The target is the peptidase C50 domain of separin from Emericella nidulans, the protease that cleaves cohesin so that sister chromatids can separate. The binding site combines hydrophobic strands with neighboring helices and loops, one of them rich in serine, threonine and glycine.

Target sequence: RRNGTYILNPTGDLKTTQETFEKDLSSLKGWTGMVNRQPTEDEFKDSLQSKSLFLYFGHGSGAQYIRGRTVKRLDRCAVAFLMGCSSGTLTEAGEY

The starting design is an 85-residue minibinder with two helices followed by two strands: MNEFMERLLELMDQAVEAVENGDEKTLIKRHRQVGELAYDYLKRISAEKGLKPTPADLRHIKQNNNYKVVRKNGKLVLIPLDDDQ

Folding the sequences together gives this model.
Amino acid sequence: RRNGTYILNPTGDLKTTQETFEKDLSSLKGWTGMVNRQPTEDEFKDSLQSKSLFLYFGHGSGAQYIRGRTVKRLDRCAVAFLMGCSSGTLTEAGEY
Amino acid sequence: MNEFMERLLELMDQAVEAVENGDEKTLIKRHRQVGELAYDYLKRISAEKGLKPTPADLRHIKQNNNYKVVRKNGKLVLIPLDDDQ
């Protein structure tokens, strides 16, 4: 099984989400995470680079913590699951 | 490990495989499936524990859609959409 990182409820207001997922995520071997704490840009960057998978349970896409420009420049990046979109729509992006 | 976590990890592993294979359609489908699985789990656990999720809890967990798929070094990568490009 692949290893990963997670950021859960960094702003502290998603209490039901935190209670739902925290124990399950903390029990995963080979996974590390942050709960109820806002990451620095370096911490977010390290979360994307250190392992194969990344889970974000928070508001938005995480853009308040890391710029998309920084993500594009990473020489490796986890497959990210961003659970914090406020729009309600899956975006199907074109190819570059 | 419970059934939810097993399914979540399985879907995420399949998404990584889709990235390695350059399979954009499968990658998008696996992200949608992960979001749906997590949303259903939040609703079930909330009901079992007598919790009341806020609209923000429900909205954010249903979605994994603030990113775009780009090709970087021959691989498909997801990039957050909320940043000015």

Every complex described here is modeled, and every binding outcome is a prediction drawn from those models, not a measurement.

What does G35V do in the binder's second helix? It gives a predicted gain in binding and becomes the running best. Glycine only grazes the target's Met83, whereas valine rests against it. The added hydrophobic side chain probably fills space that glycine leaves empty.

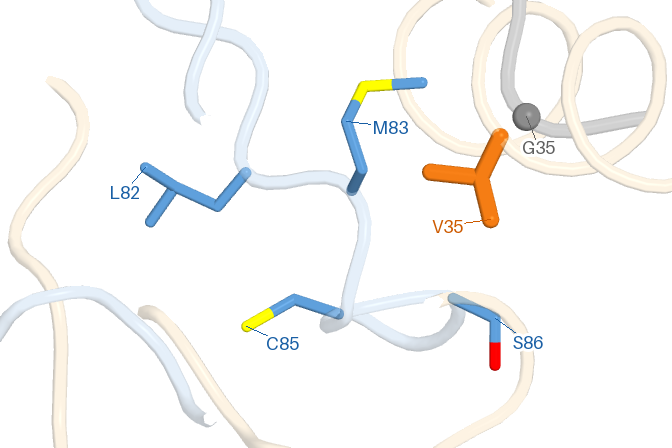
G35V, with the old residue in gray, the new one in orange, and target residues Leu82, Met83, Cys85 and Ser86 in blue. In every panel, a dashed line is a polar contact in that particular model; a bond that most other predictions lack is treated as absent in the text.

How does V77M fare in the second strand? This variant is predicted to bind worse, so Val77 stays. Valine lies against the target's Cys77, while methionine meets the target's Leu90 instead. The binder shifts, and its Val35 loses the target's Met83, suggesting that the longer side chain does not fit the original arrangement.

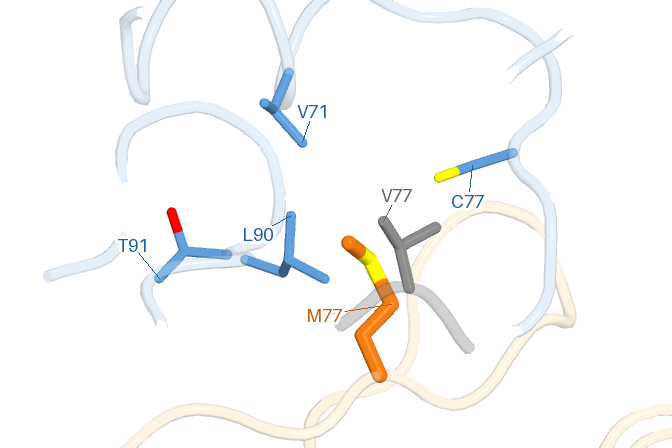
V77M beside target residues Val71, Cys77, Leu90 and Thr91.

What comes of H31L/P53Y/R71I? The result is a large predicted loss. The binder's His31 touches the target's Phe81, Leu82 and Cys85 and hydrogen-bonds to the Leu82 backbone; leucine retains only Phe81. In the shifted binder, Tyr53 keeps proline's contact with the target's Thr16, and Ile71 newly engages the target's Tyr96. Losing histidine's polar ring is a plausible cause, though this variant cannot separate the three substitutions.

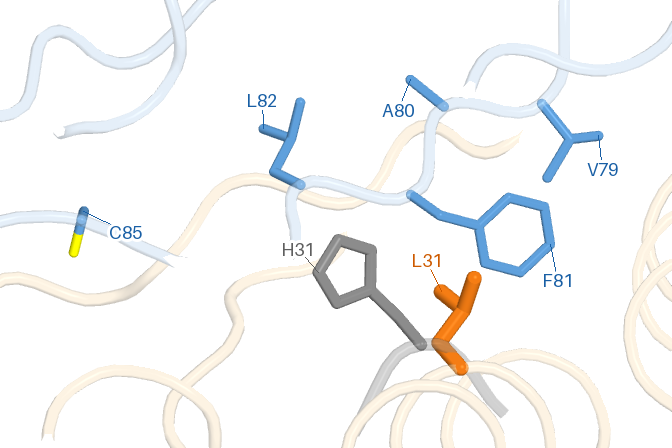
H31L with target residues Val79, Ala80, Phe81, Leu82 and Cys85.

Does R59K/K72V/K75Q change the outlook? By the model, it is slightly more likely to bind, and all three substitutions are carried forward. The binder's Val72 touches the target's Lys72, as the old lysine did, but without bringing like charges together, which may help. The binder's Lys59 only brushes the target's Cys85, and Gln75 has no consistent partner here. The credit belongs to the set.

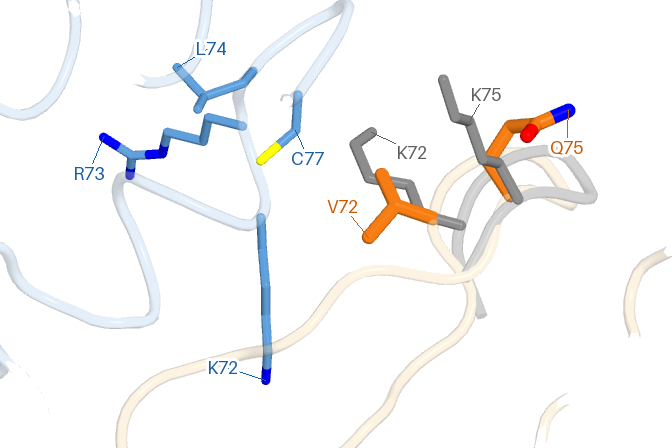
K72V/K75Q near target residues Lys72, Arg73, Leu74 and Cys77.

What happens with L51Y/I61M/D84W, all in binder loops? The combination is predicted to destabilize the complex and is dropped. Tyr51 trades leucine's packing against the target's Thr16 and Glu19 for a hydrogen bond to Glu19. Met61 gives up the target's Phe21 and Phe57 for a backbone hydrogen bond with Cys85. Where aspartate made little contact, Trp84 reaches the target's Ser61, Ile66, Gly68 and Val71. The binder moves, and its new contacts apparently fail to repay the lost packing.

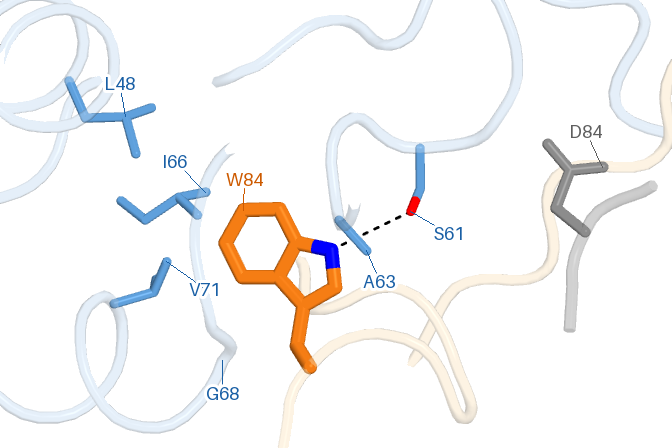
D84W near target residues Ser61, Ile66, Gly68 and Val71, with the old binder laid onto the new pose.

And V16D/L51N/Q63H? This variant is predicted to bind far worse. Asp16 gains a salt bridge to the target's Arg2 but puts a charge against its hydrophobic Leu53 and Val79. Asn51 lets go of the target's Thr16 and Glu19, while His63 picks up the target's His59, Gly60 and Gly84 as the binder repositions. Turning hydrophobic contact residues polar is the likely cost, although none of these changes is tested alone.

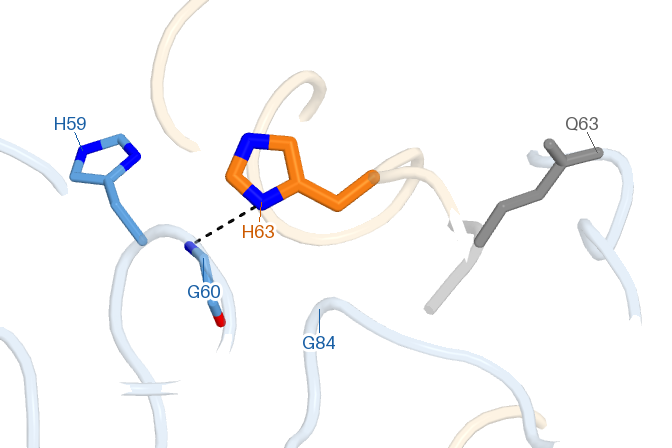
Q63H with target residues His59, Gly60 and Gly84, the old binder superimposed on the new pose.

Where does L51M/K59S/D84N lead? Predicted binding is about the same, and the running best stands. Met51 preserves leucine's contacts with the target's Thr16 and Glu19, as one might expect of another flexible, nonpolar side chain. Ser59 and Asn84 give up only glancing contacts.

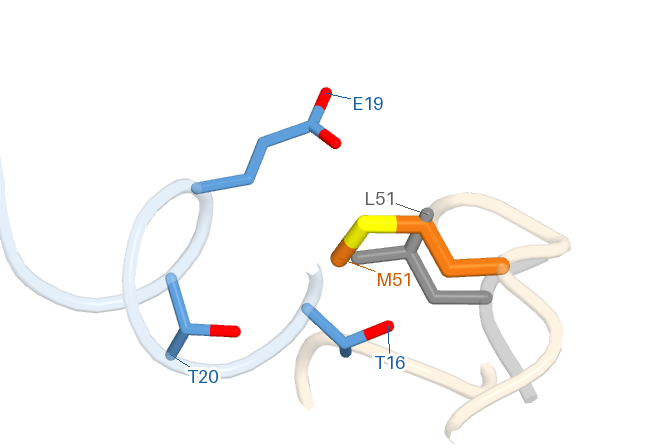
L51M alongside target residues Thr16, Glu19 and Thr20.

What is the effect of N66H, just before the first strand? The model sees little difference, and Asn66 remains. Histidine forms a hydrogen bond to the target's Ser87, where asparagine only skimmed the surface. Elsewhere the binder's Leu51 loses the target's Thr16 and its Ile61 loses the target's Phe21, so gains and losses may cancel.

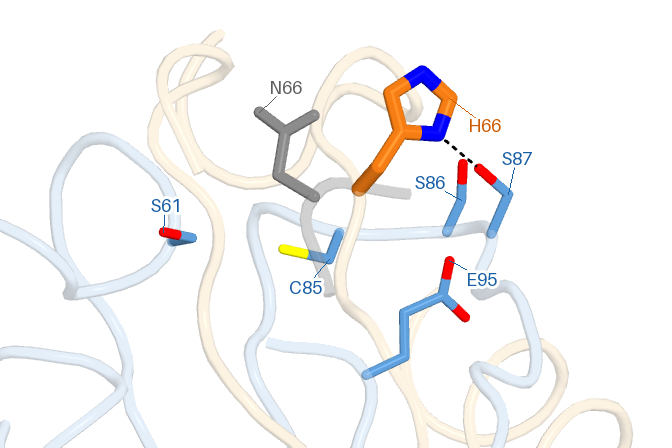
N66H among target residues Ser61, Cys85, Ser86, Ser87 and Glu95.

How does the first helix take L9E? The prediction is essentially unchanged, so the substitution is not kept. Leucine contacts the target's Trp31, and glutamate leans on the target's Leu28 instead. Tolerance of a charge suggests that this position is partly exposed to solvent.

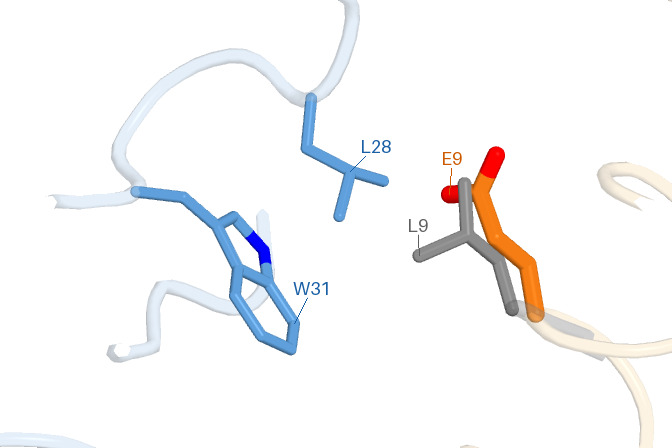
L9E next to target residues Leu28 and Trp31.

What about V72D in the first strand? It is much less likely to bind, by the model. An acid might be expected to pair with the target's Lys72, but aspartate makes no lasting target contact. Valine's packing against that lysine disappears, as does that of the binder's Ile79. The target's lysine seems to serve here as a packing surface, probably through its long hydrocarbon stem.

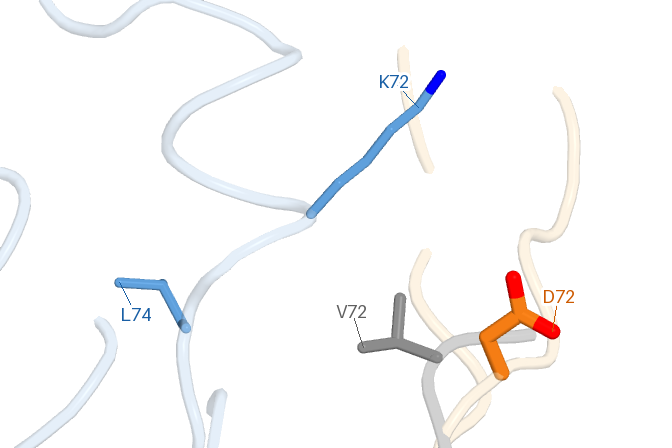
V72D with target residues Lys72 and Leu74.

Does A47K, in the second helix, make a difference? It brings a slight predicted gain and joins the running best. Neither alanine nor lysine holds a contact with the target, so direct interactions do not explain the result. Other changes appear, including a salt bridge from the binder's Lys49 to the target's Glu19 and packing of the binder's Tyr67 against the target's Leu82, so the effect may be indirect.

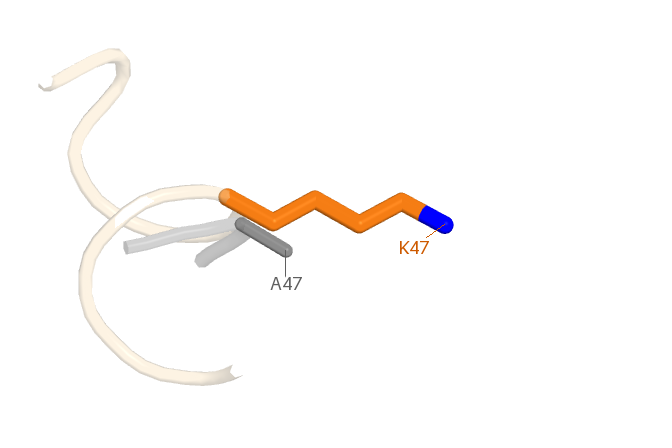
A47K, with no target residue close enough to be drawn.

What does the model make of H31F? It predicts a large loss in binding. Phenylalanine touches the target's Phe81, Leu82 and Leu90, but cannot reproduce histidine's hydrogen bonds to the target backbone at Leu82 and Cys85, and the binder settles differently. Because this substitution comes alone, it ties the loss to position 31, where a ring without polar atoms appears to be insufficient.

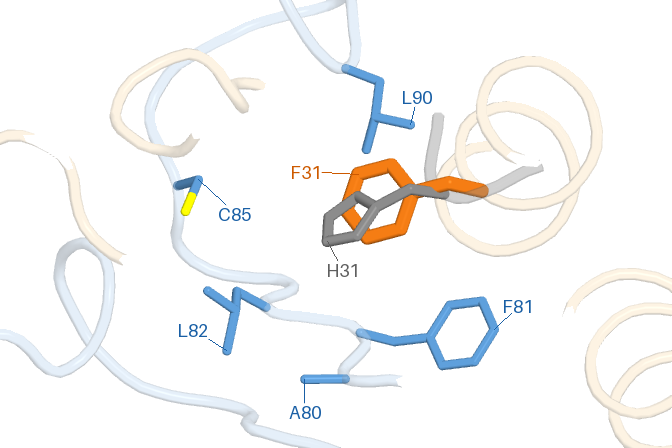
H31F amid target residues Ala80, Phe81, Leu82, Cys85 and Leu90.

How does H31Y/V35Q/P53N compare with the running best? It is predicted to bind worse. Tyr31 keeps a hydrogen bond to the target's Leu82 backbone but loses Cys85. Gln35 also bonds to that backbone and retains the target's Met83 while losing Ser86, and Asn53 still meets the target's Thr16. The binder again shifts. Tyrosine may replace histidine only in part, though the accompanying substitutions cloud that reading.

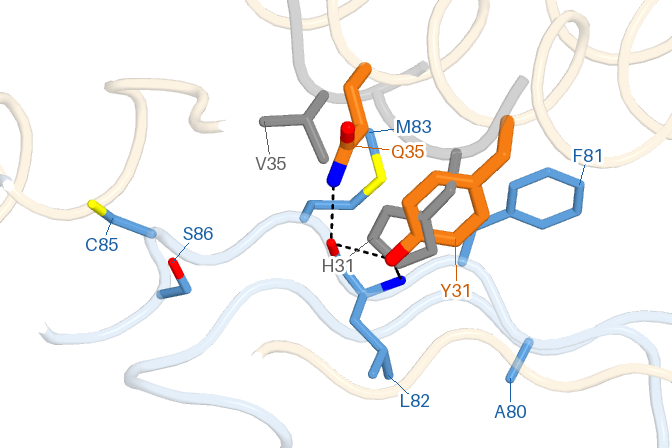
H31Y/V35Q facing target residues Phe81, Leu82, Met83, Cys85 and Ser86.

What follows from E24A in the second helix? Predicted binding holds level, and Glu24 is retained. Alanine stays in touch with the target's Leu90 but gives up glutamate's packing and hydrogen bonds with Thr91. Those bonds may be worth little overall, as is common when water can take their place.

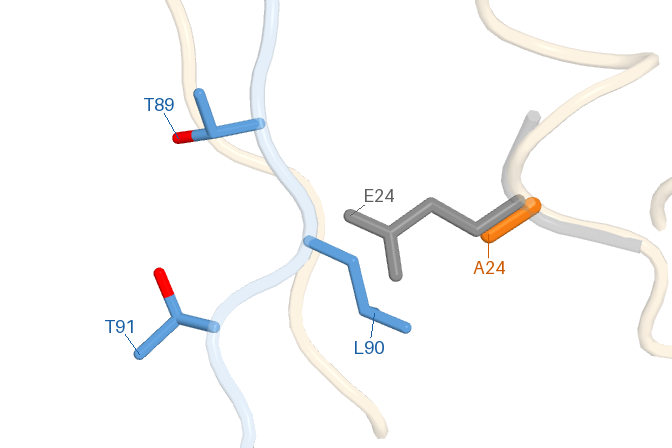
E24A by target residues Thr89, Leu90 and Thr91.

How does L42Y/K62V/K68R turn out? The model rates it less likely to bind. Tyr42 adds the target's Thr16 and Thr20 to leucine's contacts with Thr17 and Phe21. Val62 makes a backbone hydrogen bond with the target's Cys85, and Arg68 no longer sits near the like charge of the target's Lys72. Each looks helpful locally, but the binder moves, separating its Val35 from the target's Met83 and its Lys49 from the target's Glu19. That disruption may outweigh the additions.

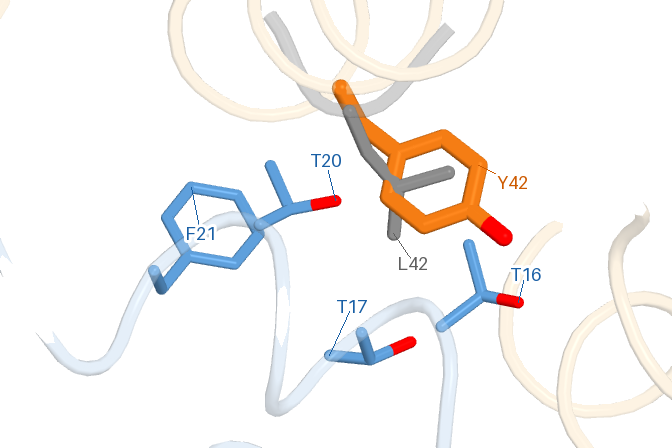
L42Y with target residues Thr16, Thr17, Thr20 and Phe21.

What does D82Y do in the binder's tail? It is about neutral in the model and is not adopted. Aspartate hardly reaches the target's Ala63, whereas tyrosine bonds to its backbone and lies against both Ala63 and Gln64. Contacts lost by the binder's Val35, Leu42 and Lys49 may offset this.

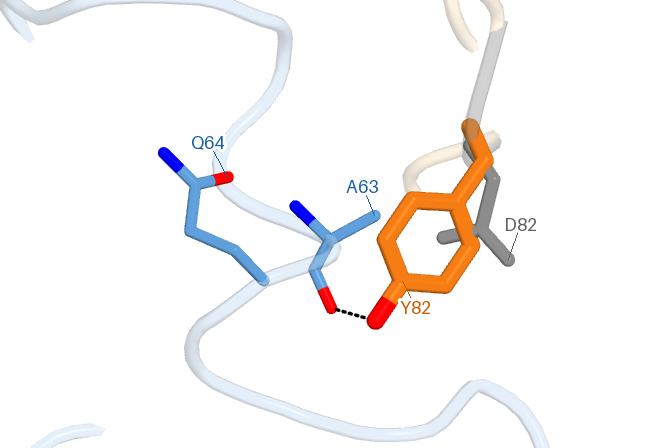
D82Y beside target residues Ala63 and Gln64.

Does L8T in the first helix alter anything? The predicted stability of the complex hardly moves, and Leu8 stays. Leucine makes only marginal contact with the target's Leu55 and threonine has no regular partner, so there was probably little to lose.

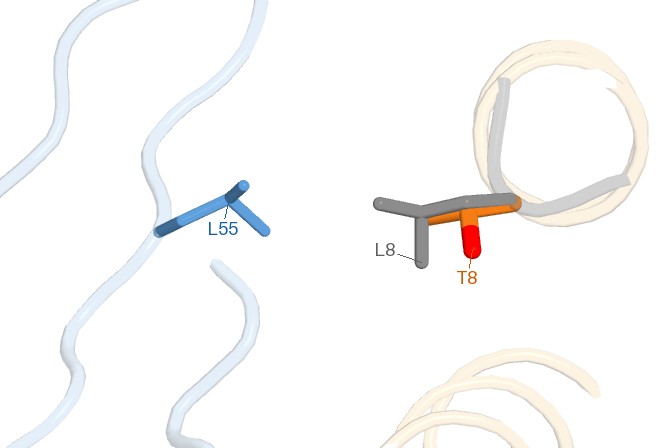
L8T near target residue Leu55.

The best design overall carries G35V/A47K/R59K/K72V/K75Q. It is predicted to bind far better than the starting design, and its interface is modeled with confidence.

Final sequence: MNEFMERLLELMDQAVEAVENGDEKTLIKRHRQVVELAYDYLKRISKEKGLKPTPADLKHIKQNNNYKVVRVNGQLVLIPLDDDQ

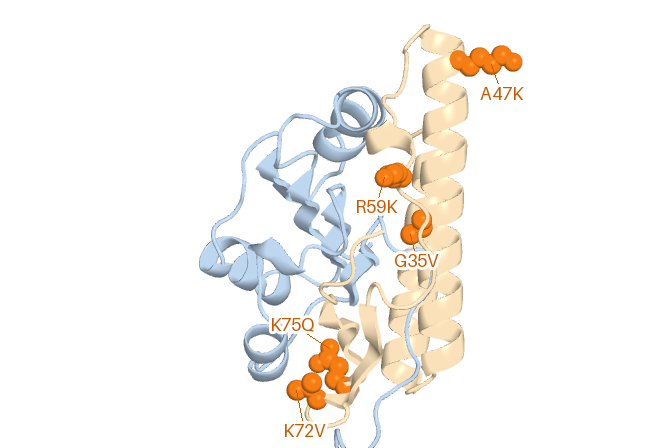
The whole final complex, with the target in pale blue, the binder in pale orange, and side chains that differ from the start as orange spheres.

Against this target, the predictions favor a broad hydrophobic face with a few well-placed polar groups. The binder's Met12, Ala15, Val16, Val19 and Val34 cover the target's strands around Leu53, Val79 and Phe81, while its Phe4, Ala38, Tyr41 and Leu42 surround the target's Phe21. The binder's Asp13 and Glu20 form salt bridges with the target's Arg2, its Asp57 bonds to the target's Thr17, and its Tyr67 and Val69 pair with the target's backbone at Thr89. Most of these positions are never varied, so their roles rest on the modeled structure.

The clearest preferences come from single substitutions in the binder. Position 31 favors histidine, which both packs and hydrogen-bonds to the target backbone. Compact, nonpolar valine suits position 35 against the target's Met83, position 72 against its Lys72, and position 77 against its Cys77. Combined variants suggest, less firmly, keeping valine at 16 and leucine or methionine at 51, while positions 8, 9, 24, 66 and 82 tolerate the replacements tried.

The predictions disfavor a purely hydrophobic side chain at binder position 31, aspartate at 72 and the longer methionine at 77. They also argue against adding bulk just to make new contacts when it displaces the binder from those it already has.